The target is a bacterial YCII-related domain-containing protein, and the sequence used here may be one domain of it. The site is a helical surface where aromatic and other nonpolar side chains lie among charged and polar ones.

Target sequence: MAHFFVLDIIYTQGAEAVDPYLEAHRQYLTHHYKNGRFLASGRKDPRTGGIIIAVGARNEISEVVTEDPFVVNGVAKYTITEFIPTMTSPHLENYRENL

Starting design, a 64-residue minibinder: EIPREHVELIEALARQGMTVSEILRFVRENDPALAKDAKWSYALFALGDRLDEIAREIREARAR

The two are predicted to dock like this:
Amino acid sequence: MAHFFVLDIIYTQGAEAVDPYLEAHRQYLTHHYKNGRFLASGRKDPRTGGIIIAVGARNEISEVVTEDPFVVNGVAKYTITEFIPTMTSPHLENYRENL
Amino acid sequence: EIPREHVELIEALARQGMTVSEILRFVRENDPALAKDAKWSYALFALGDRLDEIAREIREARAR
Repeated sequence: MAHFFVLDIIYTQGAEAVDPYLEAHRQYLTHHYKNGRFLASGRKDPRTGGIIIAVGARNEISEVVTEDPFVVNGVAKYTITEFIPTMTSPHLENYRENL
Repeated sequence: EIPREHVELIEALARQGMTVSEILRFVRENDPALAKDAKWSYALFALGDRLDEIAREIREARAR
């Protein structure tokens, strides 16, 4: 059964250090939006990183995180929080899980 | 904008049935400098959905 994940991206070398990889990072996000692994994402305010909302199995999501050009280039790290979507909006009902 | 040599390498690996994740892993292991190249990473993920579709089709054809 797939779960939801909050992927908390933390810039480790300052926001300017991610700039060379922003386009590659956006394509990484686009790839995972198209395959259904990512549902939404956004930049933190203040700009210390970003948040991705993802769906899948934990082992799969953990590998997906390592693929981010930010991680590959050592300019960000992720904190991964898994949760069971026991309640959702109607648009996300297909993901809802009864415990 | 995408270097031709990156496209050619990506296509060659995809024709062997490799997914985006497998190509990324292969390059990280065999050419770490390329794996860190922003233009390489852009190219790989920009082509990614098509590459994974092609890889799946090749693997299905081989399984027949």

All structures and binding outcomes here are computed from modelled interfaces, not measured. Each trial makes substitutions in the parent, meaning the best design so far.

## Trial 1

Q: What happens when the binder receives V20→R in helix 2 and D49→L in helix 4?

A: Predicted binding is far weaker. In the parent, V20 rests against target H31, while D49 hydrogen-bonds to H31 and forms a salt bridge with target K34. Leucine cannot make those polar bonds, and arginine may crowd H31, but the variant cannot be placed reliably and either change could be responsible.

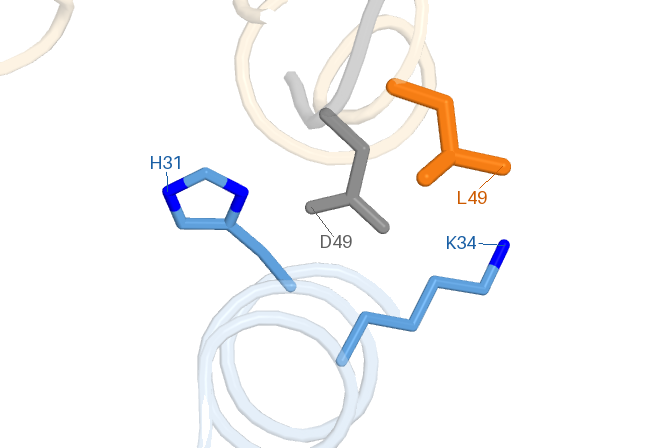
D49→L is overlaid on the parent's pose near target H31 and K34, with the old side chain gray, the new one orange and target residues blue. In every panel, a dashed line is a polar contact in that particular model; the text counts only contacts that most of the models share.

## Trial 2

Q: How does F45→G, in binder helix 4, fare?

A: It underperforms badly in silico, leaving no dependable binding position. The F45 ring sits among target Q27, Y28, H31, E67 and P69. Glycine has no side chain to fill that space and also tends to loosen helices, so both packing and shape probably suffer.

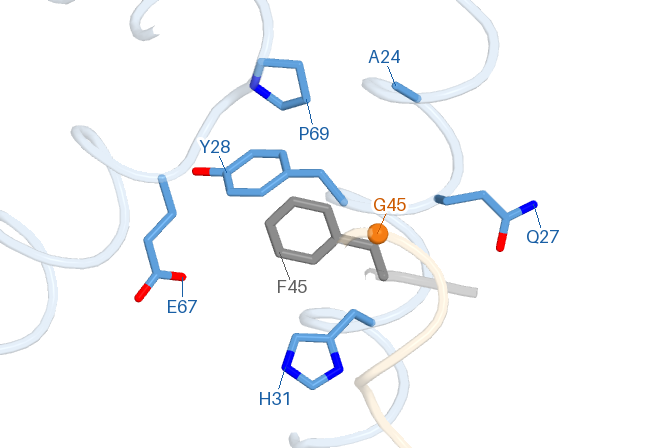
F45→G is overlaid on the parent's pose among target Q27, Y28, H31, E67 and P69.

## Trial 3

Q: What follows from Y42→L and D49→M, both in binder helix 4?

A: The predicted effect is negative. L42 touches target E23, A24 and Q27, as the tyrosine does. M49 lies against target K34 and N35 but gives up the aspartate's salt bridge and hydrogen bond. The cost could come from those bonds or from exchanging a broad ring for a smaller, branched side chain.

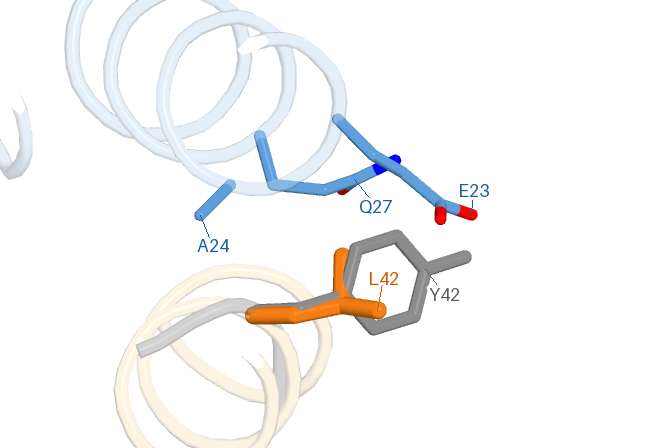
Y42→L is shown with target E23, A24 and Q27.

## Trial 4

Q: What does A35→W do in binder helix 3?

A: It is predicted to diminish binding. Alanine only grazes target V72, whereas tryptophan presses against it. The contacts do not explain the decline, but they show that added nonpolar contact need not improve a design.

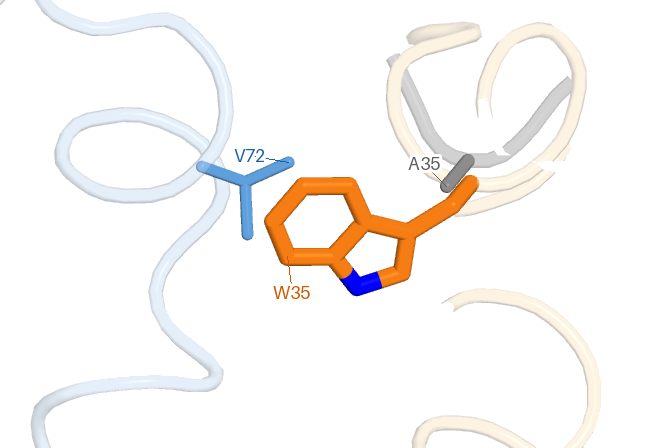
A35→W is shown beside target V72.

## Trial 5

Q: How does the binder respond to F45→G with D49→P in helix 4?

A: Predicted binding is much weaker, and no trustworthy complex emerges. The ring at 45 is gone, as are the aspartate's bonds to target H31 and K34. Proline may also distort the helix, although F45→G alone already causes a large loss.

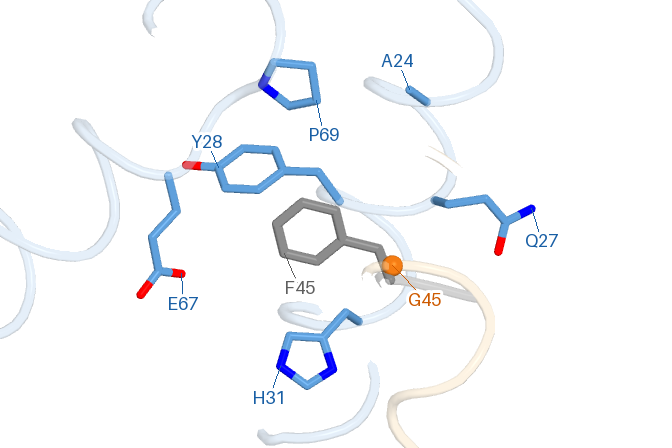
F45→G appears on the parent's pose with target Q27, Y28, H31, E67 and P69.

## Trial 6

Q: What is the effect of Y42→F and A46→L in binder helix 4?

A: The predicted effect is strongly negative. Both original residues touch target Q27, and Y42 also meets target E23 and A24. The variant's placement is uncertain. Leucine may be too bulky for the alanine's space, or the tyrosine hydroxyl may matter.

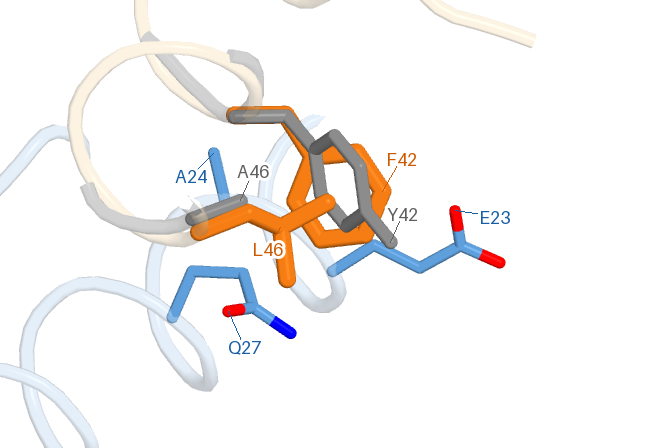
Y42→F and A46→L are overlaid on the parent's pose near target E23, A24 and Q27.

## Trial 7

Q: What if binder helix 4 carries F45→N and A46→L?

A: The pair is predicted to diminish binding sharply, with no reliable docking arrangement. Small, polar asparagine is probably a poor replacement for a ring lying against target Y28 and P69. Leucine may again crowd target Q27, but its contribution is not isolated.

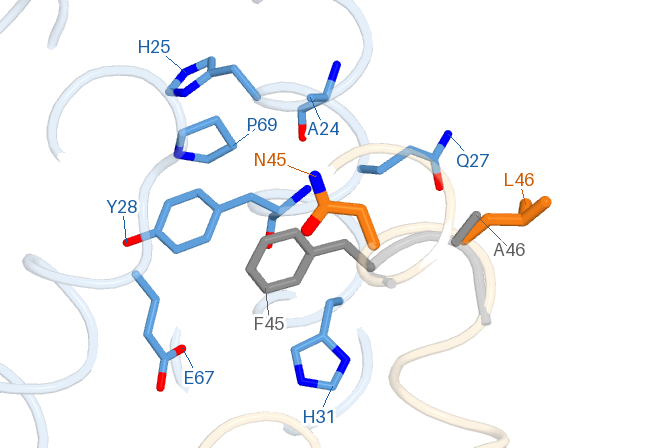
F45→N and A46→L appear on the parent's pose with target Q27, Y28, H31, E67 and P69.

## Trial 8

Q: How does R28→V, in binder helix 2, compare with the parent?

A: It underperforms by a wide margin in silico and cannot be positioned with confidence. R28 reaches across to hydrogen-bond with the backbone of target T66. Valine has neither the length nor a side-chain donor, and it suits helices less well, any of which could explain the loss.

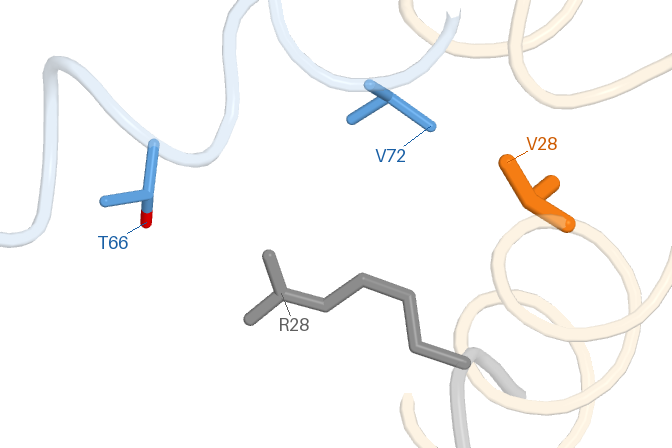
R28→V is overlaid on the parent's pose beside target T66 and V72.

## Trial 9

Q: What comes of K36→A in binder helix 3?

A: Predicted binding is weaker. K36 lies against target N73 and hydrogen-bonds to it through its own backbone. Alanine merely brushes target Y21 and N73, and the bond disappears, suggesting that the long side chain helps hold the backbone in place.

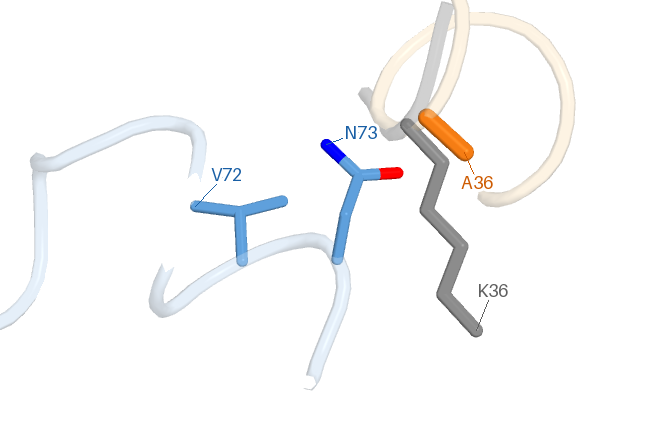
K36→A is shown with target V72 and N73.

## Trial 10

Q: What happens with I10→L in binder helix 1 and F45→Y in helix 4?

A: The variant outperforms the starting design in silico and becomes the parent. Tyrosine keeps the ring against target Q27, Y28, H31 and P69, and makes a hydrogen bond to the backbone of target E67 where phenylalanine only packs. Neither residue at binder position 10 touches the target consistently, so Y45 is the likelier cause, though L10 could act through the fold.

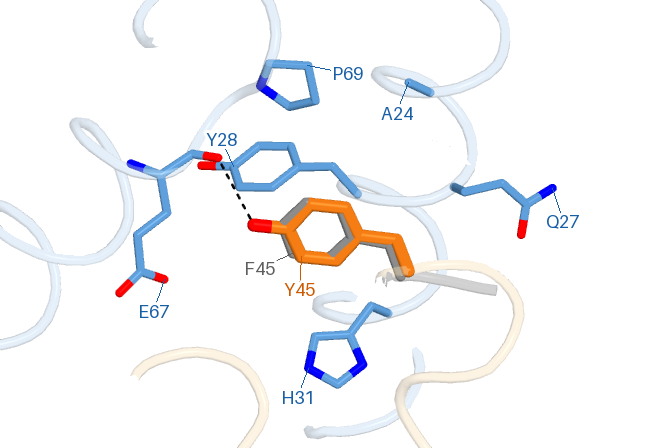
F45→Y is shown among target Q27, Y28, H31, E67 and P69.

## Trial 11

Q: What does Y45→W do in binder helix 4?

A: It is predicted to boost binding and is carried forward. Tryptophan gives up the hydrogen bond to the target backbone and nestles against target Q27, Y28, H31, E67 and P69. Its larger ring system probably fills this space well enough to outweigh the lost bond.

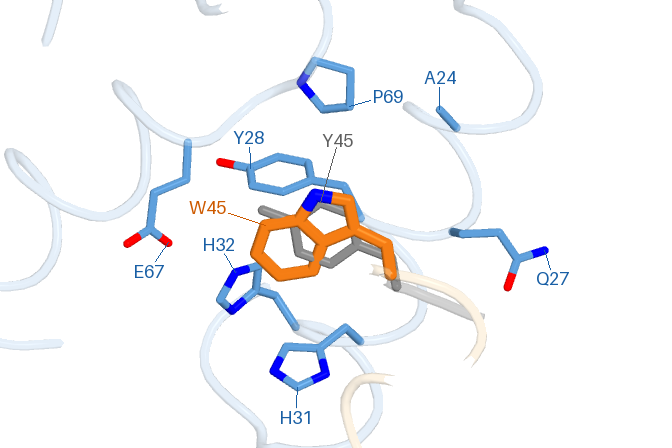
Y45→W is shown with target Q27, Y28, H31, E67 and P69.

## Trial 12

Q: How do V20→R and R28→P, both in binder helix 2, fare?

A: Their predicted effect is strongly negative, and the complex is no longer well defined. In this parent, V20 only skims target H31, while R28 bonds to the backbone of target T66 and leans on target V72. Proline cannot reach as arginine does and may kink the helix, though R20 could also contribute.

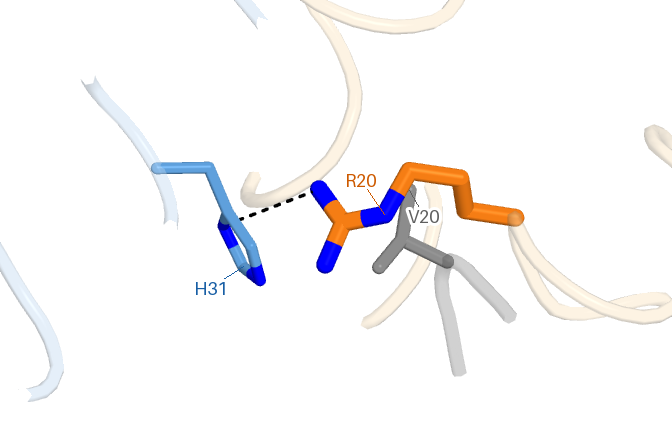
V20→R is shown beside target H31.

## Trial 13

Q: What results from D49→R and R50→E in binder helix 4?

A: Predicted binding is stronger, and both substitutions enter the parent. Position 49 loses its hydrogen bond to target H31 and its salt bridge with target K34, instead placing a positive charge near that positive lysine. Position 50 has no lasting target contact before or after. These contacts do not explain the gain, and neither substitution can be credited alone.

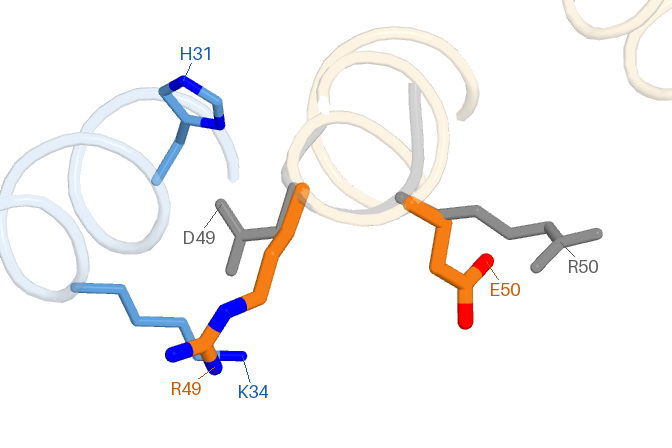
D49→R and R50→E are shown with target H31 and K34.

## Trial 14

Q: What is the effect of W45→Y in helix 4 of this parent?

A: It is predicted to diminish binding greatly, so W45 stays. Tyrosine regains the hydrogen bond to the backbone of target E67. Elsewhere, binder V20 settles against target H31 and binder R28 loses its packing with target V72, suggesting a small shift of the interface. Again, ring size appears to count for more than the bond.

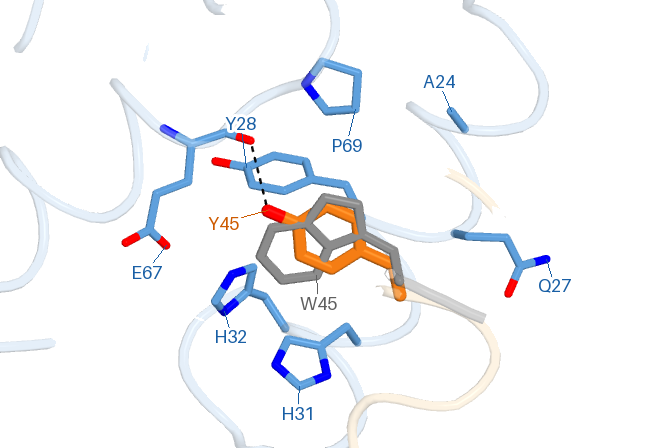
W45→Y is shown among target Q27, Y28, H31, E67 and P69.

## Trial 15

Q: How does the binder respond to L24→Y in helix 2 and A35→G in helix 3?

A: It underperforms heavily in silico, with no convincing placement on the target. In the parent, L24 rests on target E67 and A35 makes glancing contact with target V72. Tyrosine may be too large for the leucine's space, and glycine may destabilize helix 3.

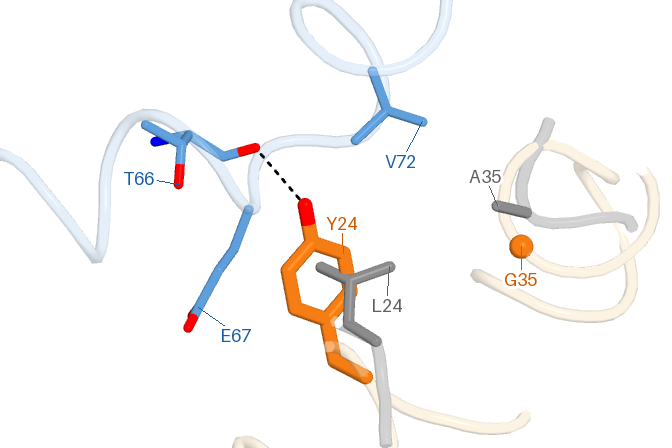
L24→Y and A35→G are shown with target T66, E67 and V72.

## Trial 16

Q: What follows from R25→Q in binder helix 2 and A38→G in helix 4?

A: Predicted binding is far weaker, and the binder's position becomes uncertain. Neutral glutamine cannot keep the salt bridge from R25 to target E63, and glycine lacks the methyl group that A38 sets against target Y21. Either loss could matter.

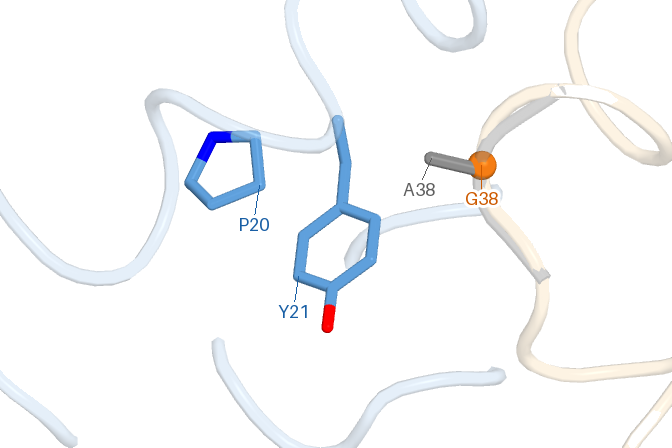
A38→G is overlaid on the parent's pose near target P20 and Y21.

## Trial 17

Q: What happens with S21→T in binder helix 2 and W45→F in helix 4?

A: The predicted effect is negative, so the parent stands. Threonine keeps the serine's hydrogen bond to target E67 and adds contact with target E63, while phenylalanine touches the same residues as tryptophan. Binder V20 also gains packing against target H31, and binder K36 a backbone hydrogen bond to target N73. The smaller ring plausibly outweighs these additions, although T21 may have its own cost.

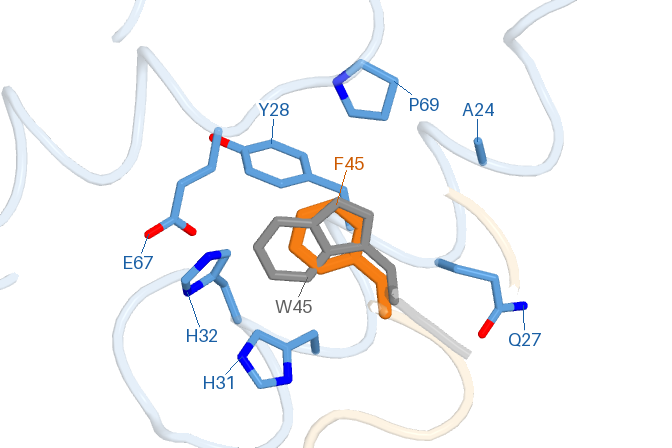
W45→F is shown with target Q27, Y28, H31, E67 and P69.

## The resulting design

The best design comes from trial 13 and carries I10→L, F45→W, D49→R and R50→E. It far outperforms the starting design in silico, and its interface is predicted with confidence.

Final sequence: EIPREHVELLEALARQGMTVSEILRFVRENDPALAKDAKWSYALWALGRELDEIAREIREARAR

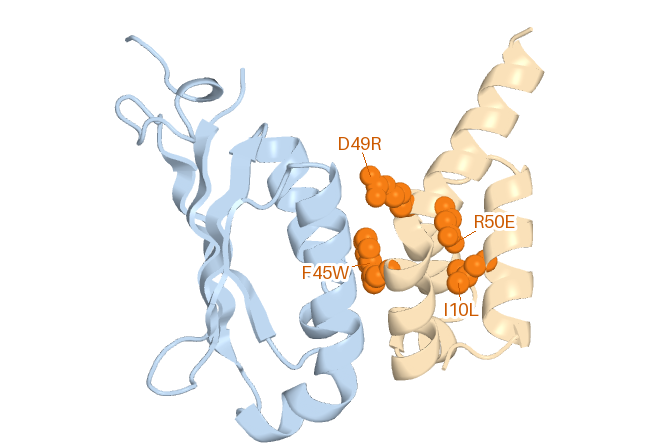
The whole final complex has the target in pale blue, the binder in pale orange and the side chains that differ from the start as orange spheres.

## What this target wants

Binder helices 2 and 4 carry most of the modelled interface. The predictions most clearly favor a large aromatic side chain at binder position 45, facing target Q27, Y28, H31, E67 and P69. Tryptophan does best among those tried, even though tyrosine offers a hydrogen bond. Single substitutions also support keeping the long side chains of binder R28, which reaches target T66 and V72, and binder K36, which lies against target N73.

Paired substitutions give less certain support for keeping binder S21 and L24 at target E67, positively charged R25 at target E63, aromatic Y42 over target E23, A24 and Q27, and small A38 and A46 against target Y21 and Q27, respectively. The predictions also favor binder R49 together with E50, so a salt bridge to target K34 is not required.

The predictions disfavor a smaller side chain at binder position 45, short replacements at 28 or 36, and tryptophan at 35. Every variant that puts glycine or proline into an interface helix also has much weaker predicted binding.